Engineer: This site on the class-I glutamine amidotransferase from Oleiphilus messinensis mixes aromatic and aliphatic side chains with charges and exposed backbone. How does a nanobody cover the greasy parts while satisfying the polar ones?

Target: MAVAPDALVLSGGNDINEYSLRDRTEFALLNWAQARQLPVLGICRGMQLMATWAGTTLISIAGHVDTRHELNFIGNQDGLVAGIPREVNSYHNHAVRDCPEGFYVLAESADAVIEAIAHRQLNWQACMWHPEREPAFNLVDINRIRKLFGITS

Starting nanobody: QVQLQESGGGVVGPGGSLRLACAFSGRNSDLLEQAWFRQTPGEERDFVAAINVITGRTSYGDFVEGRFTITRDNAKNTVNLQMNFLKPEDTADYYCAAAEGYVPLDEFDYWGQGTQVTVSS

Predicted complex (target, then binder):
Amino acid sequence: MAVAPDALVLSGGNDINEYSLRDRTEFALLNWAQARQLPVLGICRGMQLMATWAGTTLISIAGHVDTRHELNFIGNQDGLVAGIPREVNSYHNHAVRDCPEGFYVLAESADAVIEAIAHRQLNWQACMWHPEREPAFNLVDINRIRKLFGITS
Amino acid sequence: QVQLQESGGGVVGPGGSLRLACAFSGRNSDLLEQAWFRQTPGEERDFVAAINVITGRTSYGDFVEGRFTITRDNAKNTVNLQMNFLKPEDTADYYCAAAEGYVPLDEFDYWGQGTQVTVSS
């Protein structure tokens, strides 16, 4: 192998014309990352792909495109300490129906749409918002991502 | 063209079992999600079960409560639904469906004609 990446990031975009071929490739990358225990970050469509890989399905939703909404952290500590912002951007009209097997929910919107998940054993996390699109990079998001990839300053 | 044909429906008493099969014909190598839905007259279509063809992982509607099992038979090119402990409220038309990639449950592209399951009270 000429290249040996240390991590995988799955990001989203307009994918209307990339059905089975793209999905097969991205599932193969997830299998590859699992076998090597690489950290994985899924963003928006990347979260949906990780959830589908793990066995859940998607649903159509309304009210989550070109807006902002608050997050409810699912845990026993302050969401900001856990690296979950209180309010995020939203650009999605599809959502994960159920928390996939092997993962747990980190955050939901007020209408109970799953917005972030983490794997119970692997260094895998995913979120439906775009940390990269905030006007100023949220330190909470940056710190969570750095910790996921083992990058400490 | 892709064609989906269901079989195995019928009449059964409460607590009984049925096994539905959906045979695929035509070009179908890219159908990564395969699923079963059901519909009673006058109601919205309900999600029953789905299987991811690449990973083999499965998902079920809440009402299934562990009673149904979806499987894929690659040699026969079928997706099957084993239904156990059937209840009168399981009476419906059962539809096989498929999609080329991962899509929301309301965006599946390919559908069978349906097979009737009746659980007599």

Analyst: Its CDR1 and CDR2 lie mainly against helices, while CDR3 reaches across to strands. All structures here are modelled, and every verdict on binding is a prediction from them, not a measurement. Numbering runs sequentially along each chain, and each mutant is built on and compared with the running best.

Engineer: What does Val103Ala do in CDR3?

Analyst: The predicted effect is negative. Valine only grazes target Leu58, yet the alanine mutant has no reliable docking position. So small a contact hardly explains that; valine may help shape the loop.

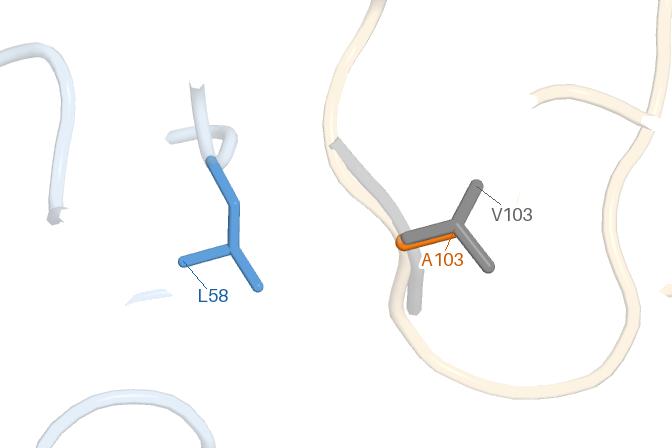
Val103Ala beside target Leu58, with the old side chain gray, the new one orange and target residues blue. Each close-up shows one of several predicted models, with close polar atoms joined by dashes; the text goes by what most predictions agree on, which may be fewer bonds.

Engineer: And Arg57Tyr + Glu107Gln?

Analyst: That is expected to be a weaker binder. In CDR2, Arg57 hydrogen-bonds to the target's Trp53 backbone and rests on Ala54, while CDR3's Glu107 hydrogen-bonds to target His94. The mutant's placement is uncertain, and either change could be responsible.

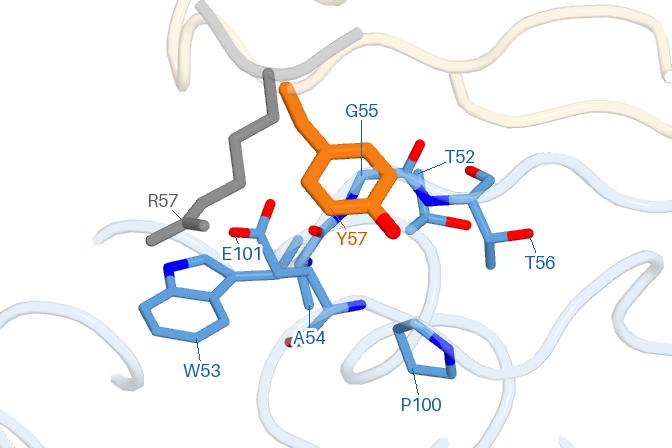
Arg57Tyr, laid onto the earlier pose, near target Trp53, Ala54 and Gly55.

Engineer: What about Arg57His + Asp106Arg?

Analyst: The modelled interaction gets weaker, with no dependable pose. Histidine may not reach the backbone that arginine does, but the other mutation also reverses the charge of a CDR3 residue that hydrogen-bonds to target Ser60.

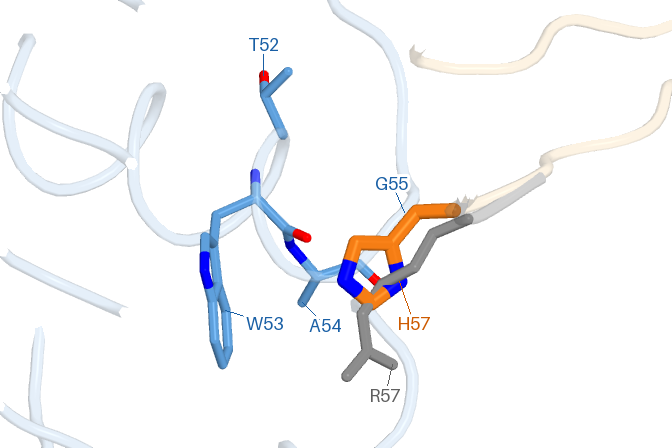
Arg57His, superimposed on the earlier pose, near target Trp53 and Ala54.

Engineer: How does Glu33Arg fare in CDR1?

Analyst: It is expected to bind more weakly. Glutamate just brushes target Thr57, and the arginine mutant cannot be placed confidently. A long, positive side chain may fit poorly here.

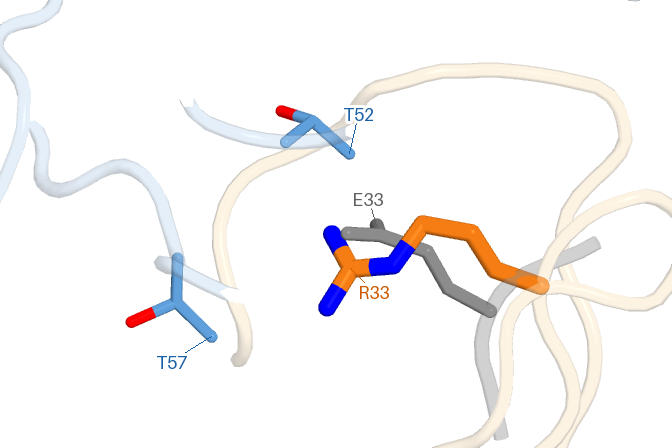
Glu33Arg near target Thr52 and Thr57.

Engineer: And Asp30Phe, in the same loop?

Analyst: Its predicted effect is negative. Aspartate sits against target Ser20 and hydrogen-bonds to it. Phenylalanine cannot make that side-chain bond and adds bulk, though without a trustworthy pose the cause stays open.

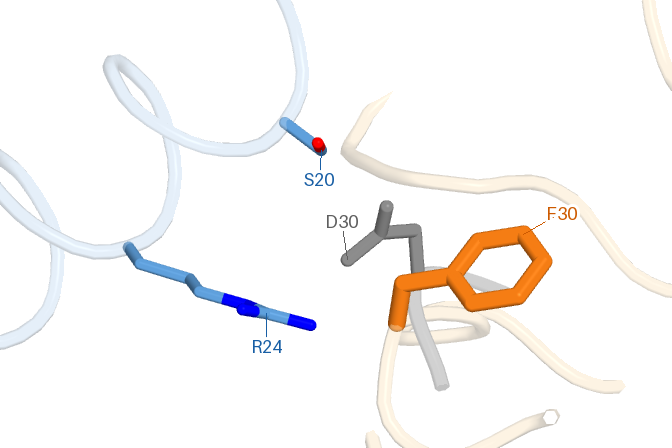
Asp30Phe near target Ser20 and Arg24.

Engineer: What happens with Ser59Asn + Pro104Ile?

Analyst: The modelled interaction weakens. Ser59 in CDR2 skims the target's loops around Gly55 and Arg97, while Pro104 in CDR3 nestles against target Leu58, Ile59 and His94. Both replacements are larger, so crowding is plausible, but no convincing pose emerges.

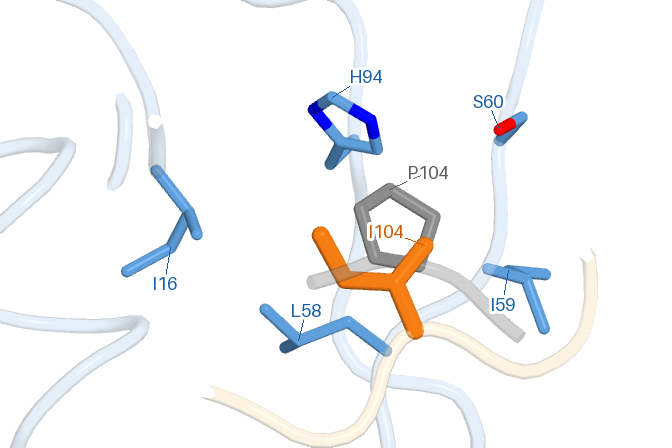
Pro104Ile beside target Leu58, Ile59 and His94.

Engineer: And Glu33Gln + Pro104Ala?

Analyst: This is expected to be a stronger binder, and it becomes the running best. Gln33 still brushes target Thr57, Ala104 keeps proline's partners, and binder Glu107 now also leans on target His94. Removing a charge or freeing the loop backbone could help; the pair doesn't separate them.

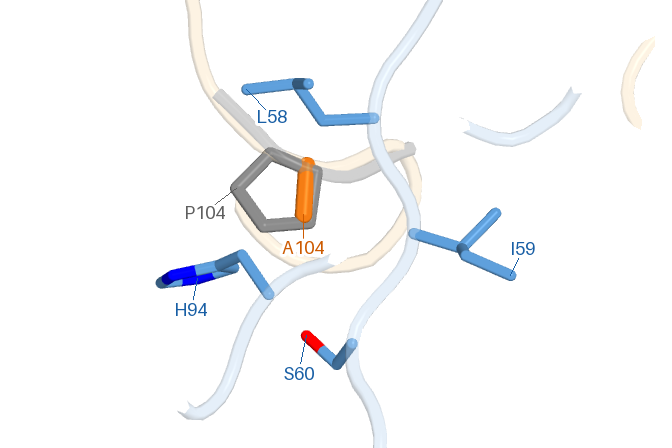
Pro104Ala beside target Leu58, Ile59 and His94.

Engineer: What does Tyr102Val do in CDR3?

Analyst: The predicted effect is positive, so valine stays. Both residues make backbone hydrogen bonds to target Asp23 and Arg45. Tyrosine packs against target Thr52, whereas valine also meets Asp23, Phe27, Leu49 and Leu58. Binder Asn52 gains contact with target Phe27 too. The compact, branched side chain apparently seats better in this largely hydrophobic patch.

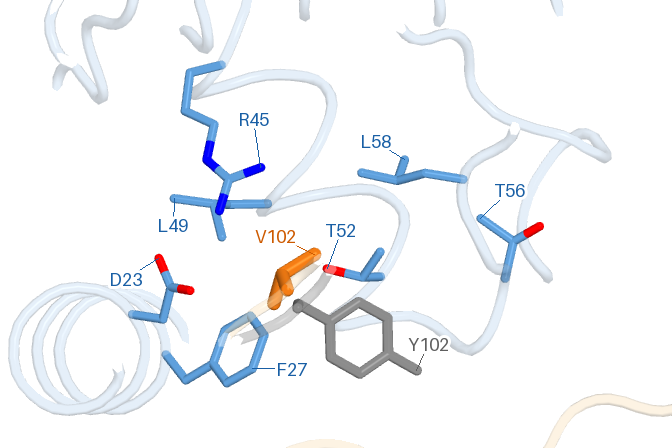
Tyr102Val among target Asp23, Phe27, Leu49, Thr52 and Leu58.

Engineer: How about Arg57Met + Glu107His?

Analyst: The modelled interaction is about the same, and neither is kept. Methionine preserves arginine's packing on target Ala54 and Gly55 but loses its hydrogen bond, now to the Ala54 backbone. Histidine gives up glutamate's bond to target His94, only grazing it and Ser60. Neither bond looks indispensable here.

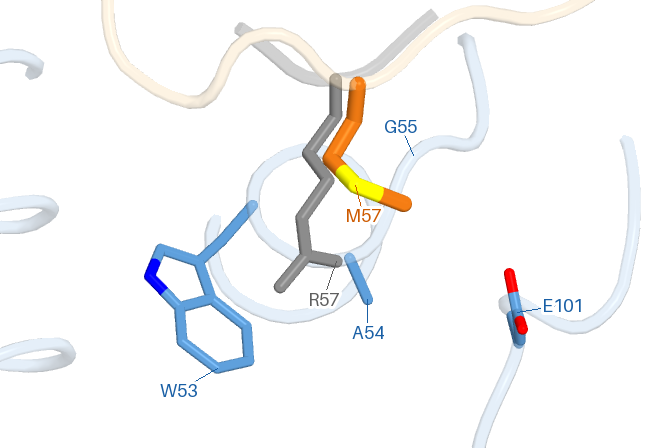
Arg57Met near target Ala54 and Gly55.

Engineer: And Asn52Val in CDR2?

Analyst: The modelled interaction gets stronger, making this the running best. Valine keeps asparagine's contact with target Phe27 and adds Gly55; a nonpolar side chain probably suits that ring better than an amide. Elsewhere, binder Asp30 gains packing and a salt bridge with target Arg24, and binder Gln33 settles against Thr52. Binder Arg57 loses its backbone bond and its Gly55 contact.

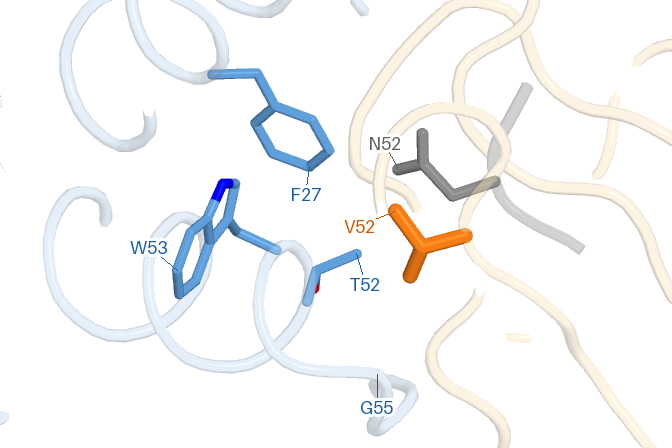
Asn52Val near target Phe27 and Gly55.

Engineer: What about Ser59Gly?

Analyst: The predicted effect is neutral, and serine remains. Serine hydrogen-bonds to the target's Gly55 backbone, and glycine does so through its own main chain, which may be why the hydroxyl is dispensable.

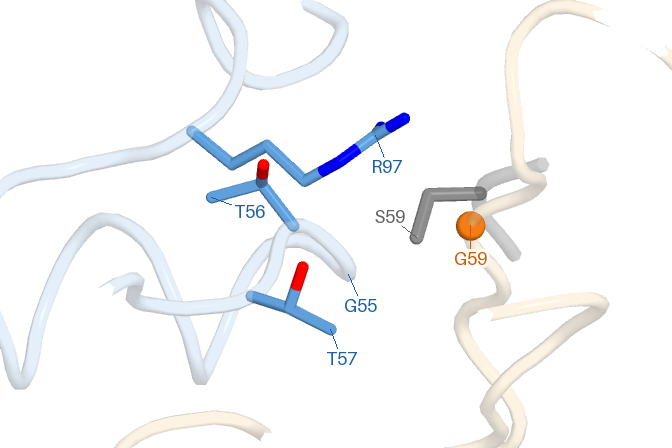
Ser59Gly near target Gly55, Thr56 and Thr57.

Engineer: And Ala104Leu?

Analyst: Expect a weaker binder. Leucine touches the same target Leu58, Ile59 and His94 as alanine, but binder Asp106 loses its bond to Ser60, and binder Glu107 loses both its bond and its packing with His94. The extra bulk probably displaces this stretch of CDR3, which would also fit the earlier isoleucine mutant.

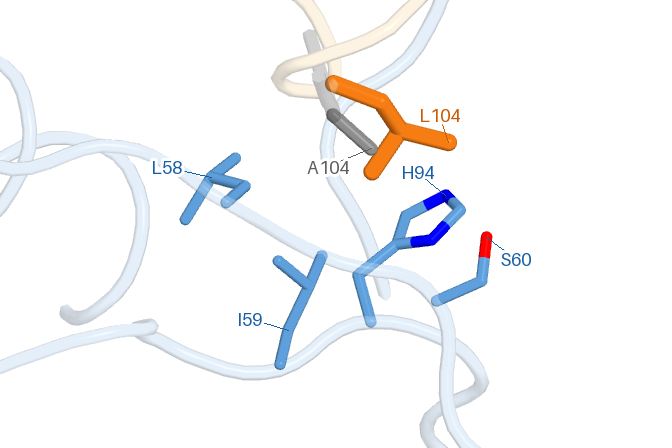
Ala104Leu beside target Leu58, Ile59, Ser60 and His94.

Engineer: What comes of Arg57Glu + Glu100Val?

Analyst: The predicted effect is strongly negative, and no credible pose remains. Beforehand, Arg57 rests on target Ala54, and CDR3's Glu100 lightly touches target Arg24. A new negative charge near target Glu101 could be repulsive, or losing one near Arg24 could matter.

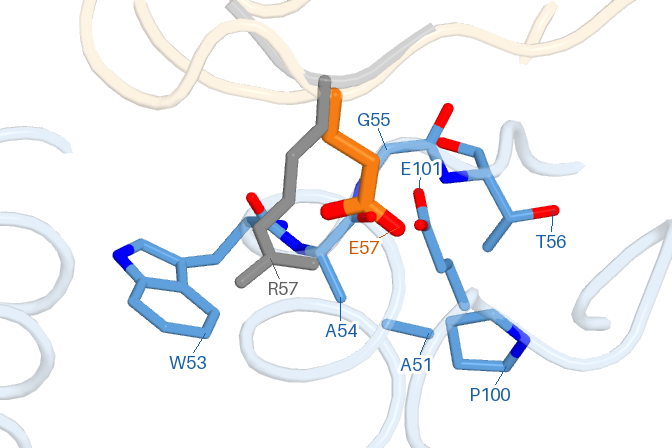
Arg57Glu, overlaid on the earlier pose, near target Ala54, Gly55 and Glu101.

Engineer: And Leu32Tyr + Asp109Gln?

Analyst: The modelled interaction gets much weaker. Leu32 in CDR1 packs against target Asp23, Arg24 and Phe27, while tyrosine holds no lasting contact. CDR3's position 109 has none before or after. Binder Asp30 loses its packing on Arg24 and binder Ser59 its bond to Gly55, although framework Asp62 gains a salt bridge to target Arg97. An ill-fitting ring is the likelier cause, but it isn't isolated.

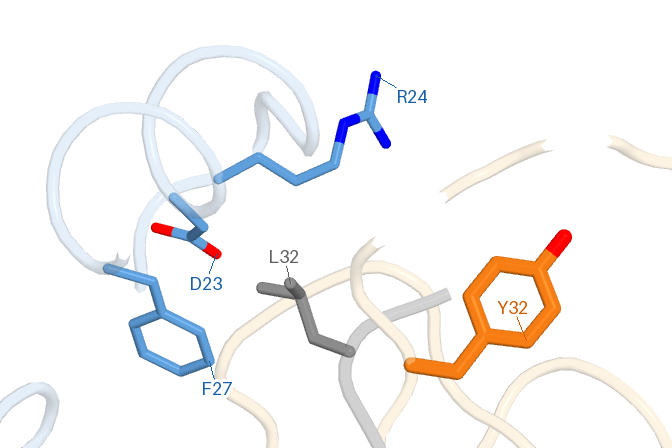
Leu32Tyr near target Asp23, Arg24 and Phe27.

Engineer: What does Asp30Val do?

Analyst: Predicted binding is essentially unchanged, so aspartate stays. Valine gives up the salt bridge with target Arg24 but still packs there and makes a backbone hydrogen bond to it. Given the phenylalanine result on the starting design, size may matter more than charge here.

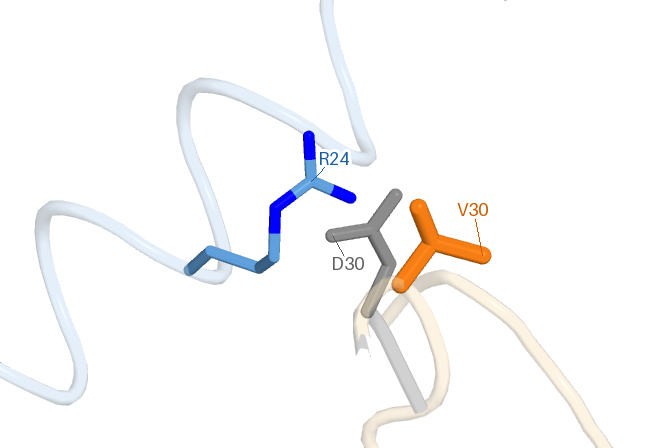
Asp30Val beside target Arg24.

Engineer: And Ile54Met + Arg57Lys, both in CDR2?

Analyst: This mutant is expected to be a stronger binder, and both mutations are kept. Methionine lies against target Phe27 as isoleucine did, and lysine against Ala54 as arginine did. Framework Asp62 gains a salt bridge with target Arg97, but that also appeared in a much weaker predicted binder. The contacts don't fully explain the gain or assign it to either mutation.

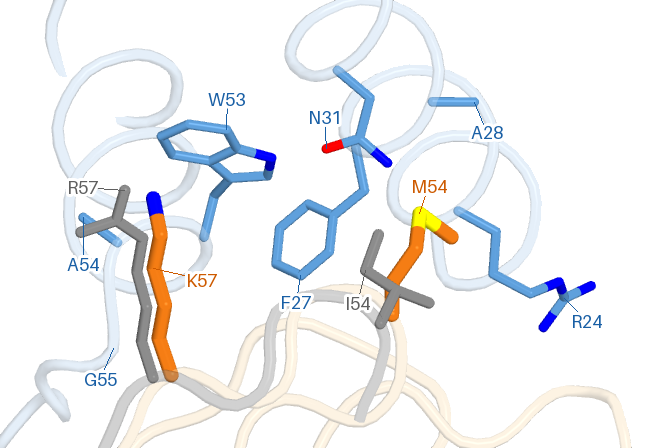
Ile54Met + Arg57Lys near target Phe27 and Ala54.

Engineer: Where does that leave the design?

Analyst: The best overall carries Glu33Gln + Asn52Val + Ile54Met + Arg57Lys + Tyr102Val + Pro104Ala. It is expected to be a far stronger binder than the start, though confidence in the modelled interface is only moderate.

Final nanobody: QVQLQESGGGVVGPGGSLRLACAFSGRNSDLLQQAWFRQTPGEERDFVAAIVVMTGKTSYGDFVEGRFTITRDNAKNTVNLQMNFLKPEDTADYYCAAAEGVVALDEFDYWGQGTQVTVSS

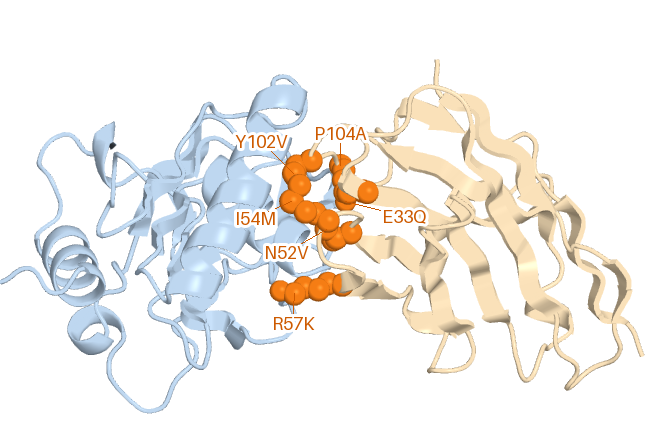
The whole final complex, with the target pale blue, the binder pale orange and side chains that differ from the start as orange spheres.

Engineer: So what does this target want from a binder?

Analyst: The predictions favor nonpolar, non-aromatic side chains around target Phe27, supplied by binder Leu32, Val52, Met54 and Val102. The two valines have the clearest support, since each was introduced alone. They also favor a small residue at binder 104, apparently letting Leu105 pair its backbone with target Leu58, and Asp106 and Glu107 reach Ser60 and His94. Binder Val103 is best retained.

Around that core, binder Thr55, Ser59 and Tyr60 make hydrogen bonds involving the backbone, and Asp30 and Asp62 pair with target Arg24 and Arg97, although the charge at 30 is replaceable. Binder 57 seems to suit a long, flexible, non-acidic side chain. The predictions disfavor phenylalanine at 30, arginine at 33 and leucine at 104. Rings at 32 or 57 and glutamate at 57 also look risky, though they appear only alongside other mutations.